# Mutating a minibinder against a Shewanella prophage protein

The target is the putative positive regulator of late transcription from Shewanella prophage MuSo1.

Target sequence: MRSINEQIDSMTTAQSNIFKSKWPENLVALSDVIDACLAEEKVVANKLTEKIITSIAFYLGGRDLYLPNGKSLEMFLRNLRIYQEFNGRNKAELARKYSMTERNIDKITEDLKALYRYERNKGAEFKGK

Starting binder: NKRKMKLEILYRHASFIAAIVYDALKDYSEKGNDLSPEKIERIVLKIKSRVKEFIEKDIKKEQ

The predicted pose of the binder on its target:
Amino acid sequence: MRSINEQIDSMTTAQSNIFKSKWPENLVALSDVIDACLAEEKVVANKLTEKIITSIAFYLGGRDLYLPNGKSLEMFLRNLRIYQEFNGRNKAELARKYSMTERNIDKITEDLKALYRYERNKGAEFKGK
Amino acid sequence: NKRKMKLEILYRHASFIAAIVYDALKDYSEKGNDLSPEKIERIVLKIKSRVKEFIEKDIKKEQ
Repeated sequence: MRSINEQIDSMTTAQSNIFKSKWPENLVALSDVIDACLAEEKVVANKLTEKIITSIAFYLGGRDLYLPNGKSLEMFLRNLRIYQEFNGRNKAELARKYSMTERNIDKITEDLKALYRYERNKGAEFKGK
Repeated sequence: NKRKMKLEILYRHASFIAAIVYDALKDYSEKGNDLSPEKIERIVLKIKSRVKEFIEKDIKKEQ
């Protein structure tokens, strides 16, 4: 199963620009801060900031939660691993393995699928030019 | 005010943002790029600090 980072790496430049055009202004401003820090350290990397911003957006925006704080690094890594292990047919198994509800597994995986599918649909439409 | 709450949540999650950045830089380094563990840590701490400042400044501007 392809990871989020592999999916971002697979985007063409046009697809990446379209993807970034959907970022809210606060995420765009955050990406500028991150880019500035990377540039100061002479890190020039294709799509590194996109991967970082996408992970932040997935963590905060795709969960549909009002959490004041308290997500740990371990919980974020667990959600990413769940997405990587999901194969479309193992929801109940993942729910048991990670001590989560099947609904929670669905939300994690569907939020990531929706982001990727949306980007592909934009790419197909753009391709017709 | 939901926009203000969203920014406050992001500020409180600066440590999680730093962890996300750490994972991305470590992956970048493992793909043969020249990032020492010390440089990774320096970049992560710099980003964490500036993200906190960015969020704090944005919240104050709304006042």

None of these binders has been made or tested, so every structure and binding effect here is a prediction.

## p.His13Ser, p.Tyr28Ile and p.Ile47Phe

Is this variant a predicted upgrade over the starting design, our first baseline? No, it is a large downgrade. In the binder's first helix, His13 originally rests against target Leu60, while Tyr28 covers target Val43 and Ala45 and hydrogen-bonds to the Val44 backbone. Ile47, in the second helix, meets target Ile34 and Cys37. The variant cannot be placed reliably, perhaps because it shrinks two contacting side chains and crowds the third site.

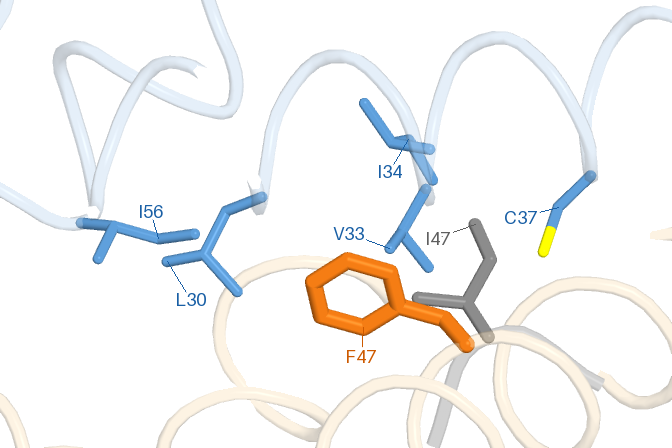
The p.Ile47Phe site with target Val33, Ile34 and Cys37, showing the old side chain in gray, the new in orange and target residues in blue. Only one of the repeated predictions is pictured each time, with dashes for its possible hydrogen bonds; a bond that most other predictions lack is treated as absent in the text.

## p.Leu10His, p.Arg12Gln and p.Lys46Ile

Do these mutations favour binding or disfavour it? They are predicted to disfavour it. Binder positions 10 and 12 make no lasting contact before or after. On the second helix, Ile46 still reaches target Cys37 but, being uncharged, loses the lysine's salt bridges to target Glu40 and Glu41. That is the likeliest cost, although the binder also moves.

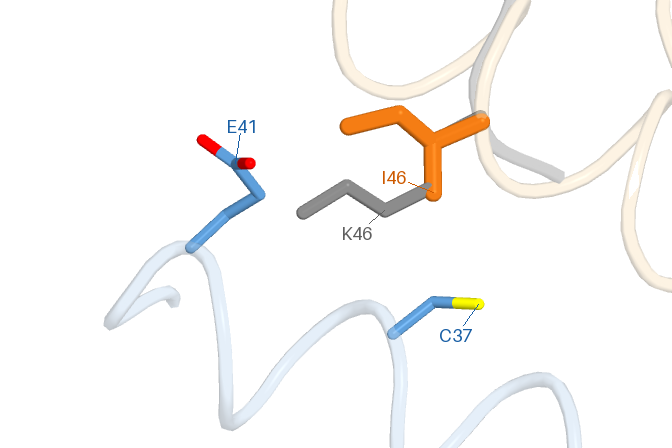
The p.Lys46Ile site with target Cys37 and Glu41, the old binder overlaid on the new pose.

## p.Ala24His, p.Leu25Val and p.Val51Met

Does this variant lose affinity for the target? No, it gains predicted affinity and becomes the baseline. Where binder Ala24 touches only target Ile52, the longer, polar histidine also reaches Lys51 and hydrogen-bonds to Ser55. Binder position 25 stays peripheral, and Met51 keeps the valine's contact with target Leu30. As the binder resettles, its Tyr28 meets target Leu48 and its Leu35 meets target Val43. His24 is a plausible contributor, but is never tested alone.

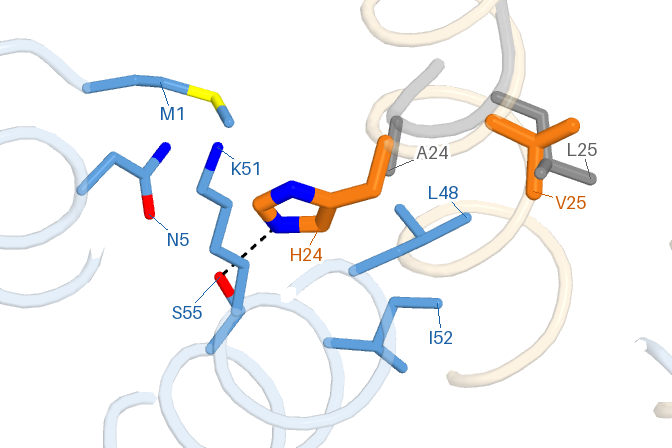
The p.Ala24His and p.Leu25Val sites with target Leu48, Lys51, Ile52 and Ser55, the old binder overlaid on the new pose.

## p.Glu8Leu

Is predicted binding up, down or flat after this mutation? Flat, so the baseline stays. Neither side chain at this first-helix position holds on to the target, so the new hydrophobic surface has no partner. The binder repositions, bringing its Ile9 against target Asp64, without evident benefit.

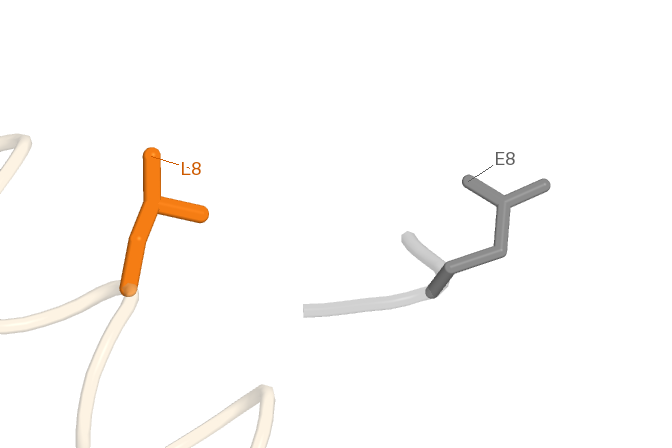
The p.Glu8Leu site, the old binder overlaid on the new pose, with no target residue near enough to draw.

## p.Lys2Leu, p.Ile17Ala and p.Arg50Tyr

Is this variant an upgrade over the baseline? No, it is a predicted downgrade. Binder Leu2 only grazes the target, and shortening Ile17 to alanine keeps target Ile56 but loses Leu60. On the second helix, Tyr50 trades the arginine's contact with target Cys37 and salt bridge to Glu40 for Leu30 and Val33. These hydrophobic contacts apparently do not repay the combined losses.

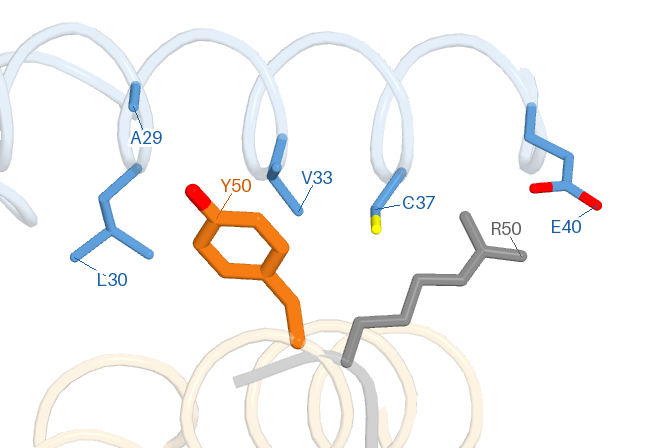
The p.Arg50Tyr site with target Leu30, Val33, Cys37 and Glu40.

## p.Ala14Leu, p.Phe16Gly and p.Gly32Glu

Does this combination favour binding or disfavour it? It favours predicted binding, and all three mutations join the baseline. Binder positions 14 and 32 have no steady target partner either way. Phe16 lies against target Tyr59, Leu60 and Leu80, whereas glycine merely brushes Tyr59. In the new arrangement, binder His13 contacts and hydrogen-bonds to Tyr59. Removing the ring may allow this, though Leu14 and Glu32 could also help by stabilising the first helix.

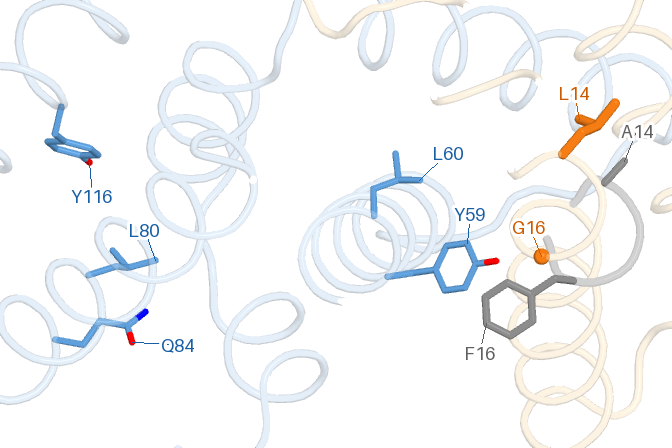
The p.Phe16Gly and p.Ala14Leu sites with target Tyr59, Leu60 and Leu80.

## p.Met5Arg, p.His13Asn and p.Phe54Tyr

Does this variant lose affinity? No, predicted affinity is roughly preserved, and the baseline is unchanged. Binder Asn13 lets go of target Arg63 but keeps the histidine's Leu60 contact and hydrogen bond to Tyr59, suggesting that an amide can substitute here. Binder Tyr54 exchanges target Val33 for a hydrogen bond to Asn26. Arg5 gives up the methionine's place against target Pro24, Leu27, Leu60 and Leu67, so that patch seems dispensable.

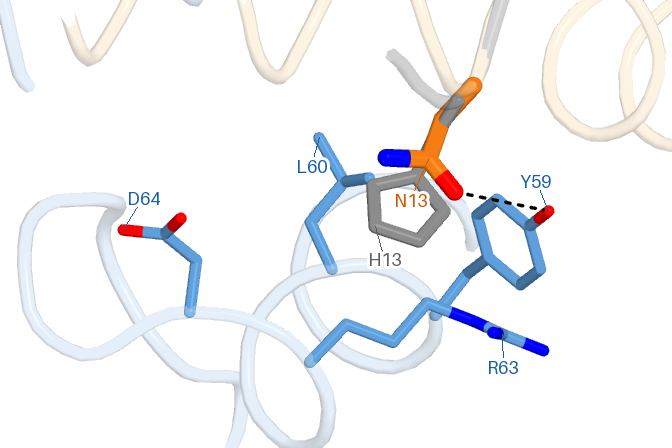
The p.His13Asn site with target Tyr59, Leu60 and Arg63.

## p.Met5Thr, p.Leu35Ile and p.Arg50Ile

Where does predicted binding go: up, down or flat? Down. Binder Thr5 leaves the target, while Ile35, in the loop, preserves the leucine's contact with target Val43. Ile50 touches target Val33 in place of Cys37 and Glu40, and binder Lys46 loses its bridge to target Glu41. Since the previous variant tolerates losing Met5, weaker charge pairing is the stronger suspect.

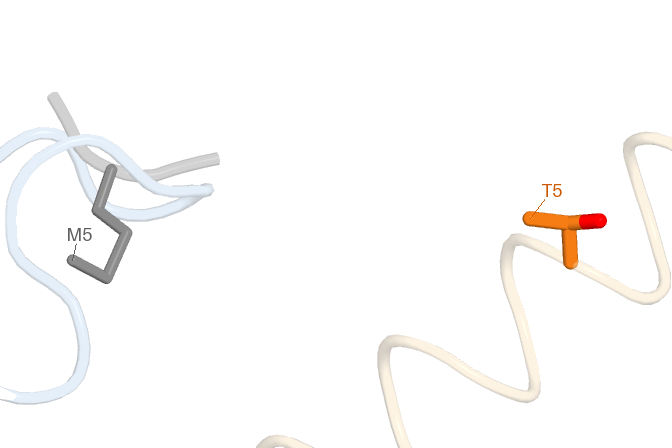
The p.Met5Thr site, the old binder overlaid on the new pose, with no target residue in drawing range.

## p.Val21Asp, p.Arg42Lys and p.Lys46Glu

Are these mutations a predicted upgrade? No, they are a steep downgrade, with no dependable bound structure. Lys42 retains the charge that pairs binder Arg42 with target Glu41. Glu46, however, puts an acid where lysine bridges to target Glu40 and Glu41, and Asp21 puts one where valine meets hydrophobic target Ile52. Repulsion and a buried charge could both contribute.

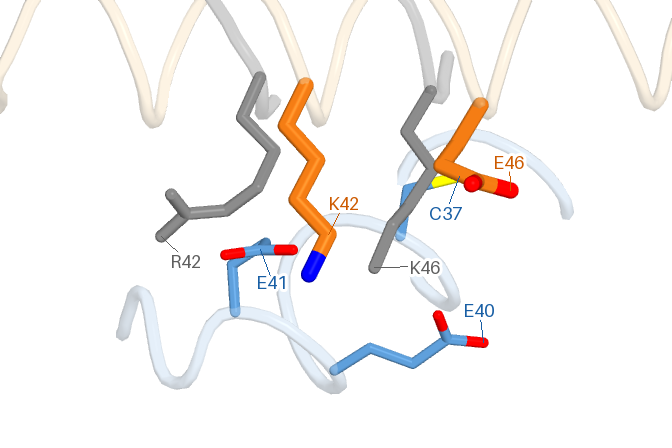
The p.Lys46Glu and p.Arg42Lys sites with target Cys37, Glu40 and Glu41, the variant overlaid on the baseline pose.

## p.His13Gln, p.Ile43Asn and p.Arg50Asn

Do these mutations favour or disfavour binding? They strongly disfavour it in the prediction, which finds no convincing placement. Amides replace binder His13 at target Tyr59, Ile43 against target Glu41, and Arg50 at target Glu40. Asparagine is tolerated at 13, but the longer glutamine may fit differently. Losing Ile43's nonpolar surface and Arg50's charge could equally explain the drop.

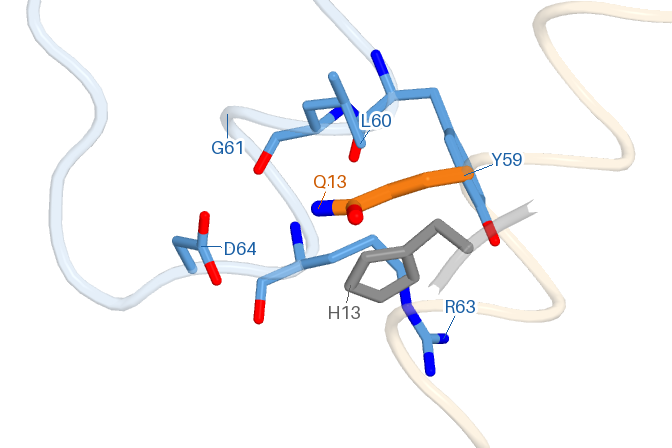
The p.His13Gln site with target Tyr59, Leu60 and Arg63, the variant overlaid on the baseline pose.

## p.Gly16Met, p.Val21Asn and p.Tyr28Phe

Does this variant lose affinity? Yes, predicted affinity falls. Binder Met16 gains firmer contact with target Tyr59, but polar Asn21 only skims the hydrophobic surface around target Ile52, where valine sits snugly. Binder Phe28 keeps target Val43, Ala45 and Leu48 yet lacks the hydroxyl that bonds to the Val44 backbone. Either loss may matter, as may restoring bulk at 16.

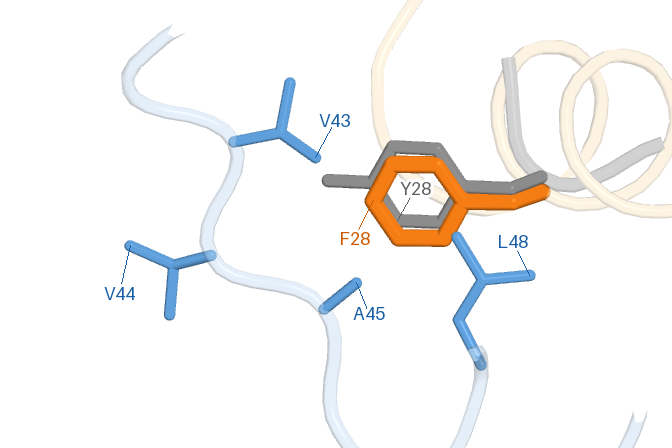
The p.Tyr28Phe site with target Val43, Val44, Ala45 and Leu48.

## p.Phe54Tyr

Is predicted binding up, down or flat with this mutation alone? Flat, and it is not carried forward. The second-helix ring stays against target Ala29 and Leu30, gains a hydrogen bond to Asn26 and loses Val33. The exchange seems even, perhaps because the hydroxyl must give up water to make its bond.

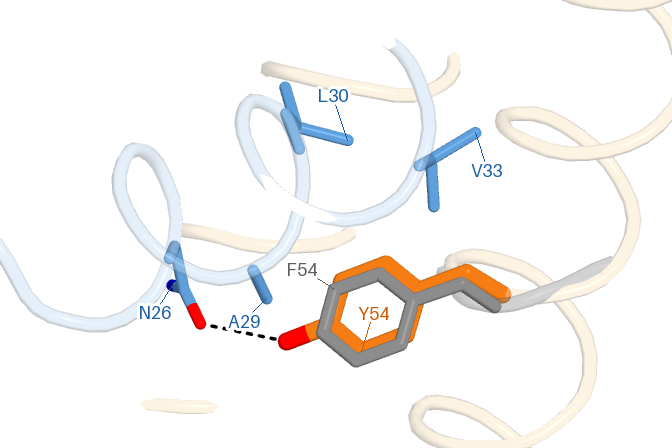
The p.Phe54Tyr site with target Asn26, Ala29, Leu30 and Val33.

## p.Ile20Val

Is this mutation an upgrade over the baseline? No, it is a predicted sideways move, so isoleucine stays. Valine is one carbon smaller but still meets target Ser55, Ile56 and Tyr59. Either branched hydrophobic side chain appears to fill this first-helix site.

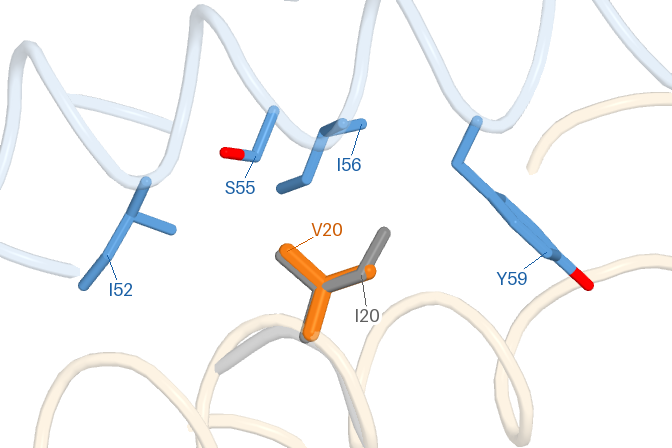
The p.Ile20Val site with target Ser55, Ile56 and Tyr59.

## p.Lys4Leu

Does this mutation favour binding or disfavour it? It favours modelled binding and enters the baseline. Binder Lys4 only brushes target Glu25, and leucine makes no lasting contact, so direct contacts do not explain the gain. Its neighbours rearrange: binder Arg3 swaps a backbone hydrogen bond for a salt bridge with target Glu25, Lys2 reaches target Tyr66, and Lys6 reaches target Asn26. Leucine may help by reshaping the start of the helix.

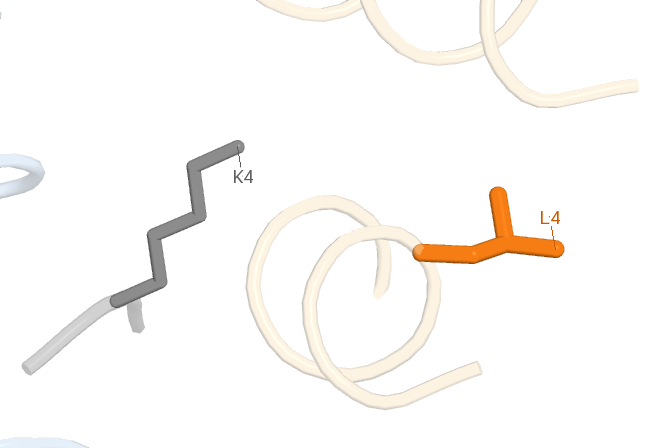
The p.Lys4Leu site, the old binder overlaid on the new pose, with no target residue close enough to show.

## p.Arg3Lys, p.Arg42Glu and p.Ile43Glu

Does this variant lose affinity? Yes, the predicted loss is large, and its position on the target is uncertain. Binder Lys3 keeps a positive charge that could pair with target Glu25. Arg42 and Ile43, however, both contact target Glu41 in the baseline, and glutamates there would probably repel it.

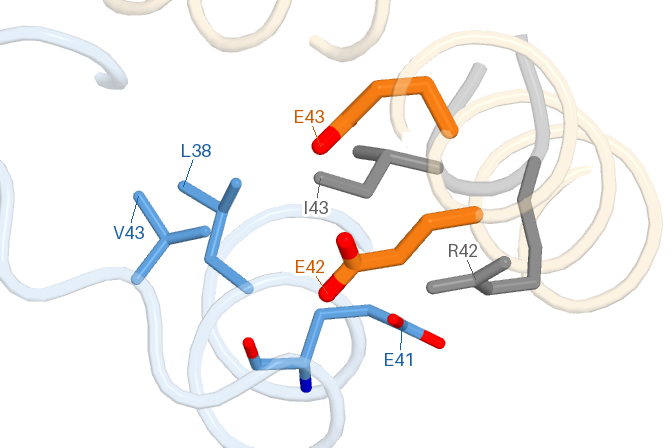
The p.Ile43Glu and p.Arg42Glu sites with target Leu38, Glu41 and Val43, the variant overlaid on the baseline pose.

## p.Arg3Gln, p.Arg12Thr and p.Ile17Asp

Does predicted binding go up, go down or stay flat? It goes sharply down. Binder Gln3 loses the salt bridge to target Glu25, while position 12 remains out of contact. Ile17 lies against target Ile56 and Tyr59, but aspartate hardly engages this hydrophobic surface, probably because its charge prefers water. The binder moves, and its Lys2 and Lys6 release target Tyr66.

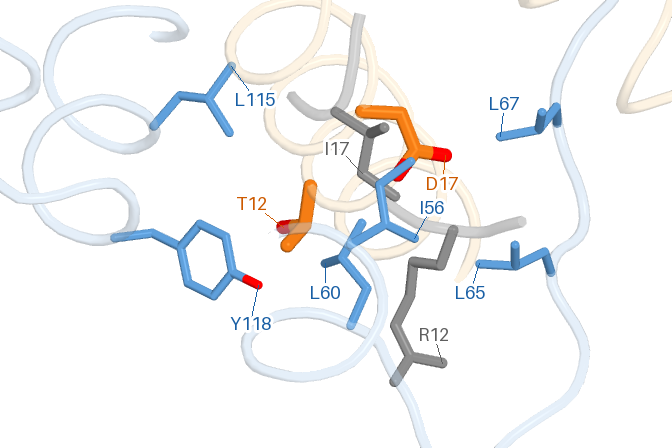
The p.Ile17Asp and p.Arg12Thr sites with target Ile56, Leu60 and Leu67, the old binder overlaid on the new pose.

## p.Leu10Tyr, p.Ile47Leu and p.Arg50Val

Is this variant a predicted upgrade? No, it is a major downgrade. Binder Tyr10 extends the leucine's contact with target Asn26, adding a hydrogen bond and reaching Leu27, Leu30 and Leu60. Yet Leu47 fits only loosely against target Ile34 and Cys37, and Val50 trades Cys37 and the Glu40 salt bridge for Val33. The binder is displaced, and its Arg3 loses target Glu25. Extra contacts at one site apparently cannot offset these losses.

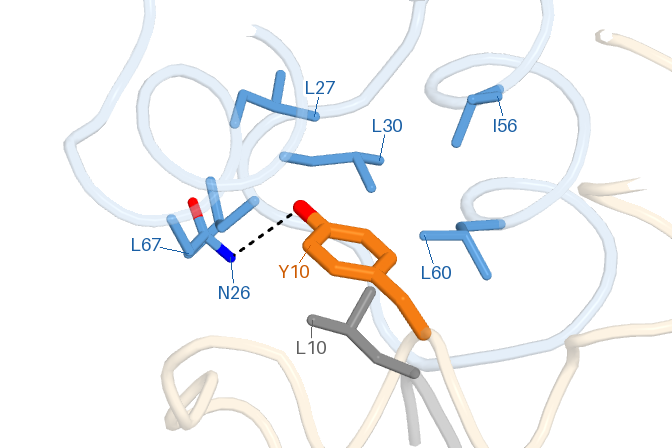
The p.Leu10Tyr site with target Asn26, Leu27, Leu30 and Leu60.

## p.Val21Ala, p.Tyr28Arg and p.Lys46Glu

Do these mutations favour or disfavour binding? They are predicted to disfavour it heavily, leaving no trustworthy complex. Binder Ala21 offers target Ile52 less surface than valine, Arg28 replaces the ring covering target Val43, Ala45 and Leu48, and Glu46 again faces target Glu40 and Glu41. All three are plausible liabilities.

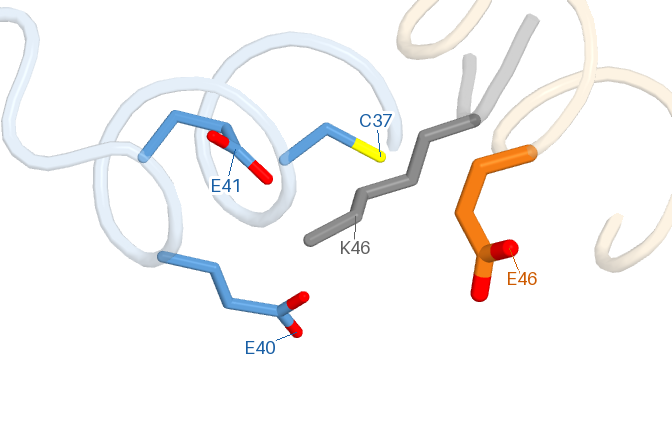
The p.Lys46Glu site with target Cys37, Glu40 and Glu41, the variant overlaid on the baseline pose.

## What the target wants from a binder

The best design carries p.Lys4Leu, p.Ala14Leu, p.Phe16Gly, p.Ala24His, p.Leu25Val, p.Gly32Glu and p.Val51Met. Its interface is modelled with confidence, and its predicted binding is far better than the start's.

Final binder: NKRLMKLEILYRHLSGIAAIVYDHVKDYSEKENDLSPEKIERIVLKIKSRMKEFIEKDIKKEQ

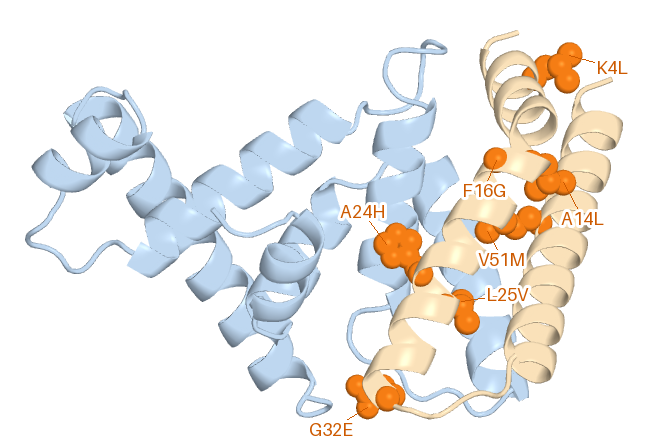
The final complex, with the target pale blue, the binder pale orange and side chains that differ from the start as orange spheres.

Along the binder's first helix, the predictions favour branched hydrophobic residues at 17, 20 and 21, facing target Ile52, Ile56 and Tyr59, and tyrosine at 28 over target Val43, Ala45 and Leu48. Hydrogen bonds accompany this core: binder His24 to target Ser55, and histidine or asparagine at 13 to target Tyr59. Binder Arg3 pairs with target Glu25, and the indirectly helpful Leu4 is the only gain isolated to one mutation.

Along the second helix, they favour positive side chains at 42, 46 and 50 opposite target Glu40 and Glu41, with isoleucine at 43 and 47. Binder Met51 covers target Leu30, Val33 and Ile34, and position 54 accepts phenylalanine or tyrosine.

Although the evidence comes from combined mutations, the predictions argue against acids facing the target's glutamates, polar or undersized residues at binder positions 17 and 21, and trading the charge of Lys46 or Arg50 for hydrophobic contact.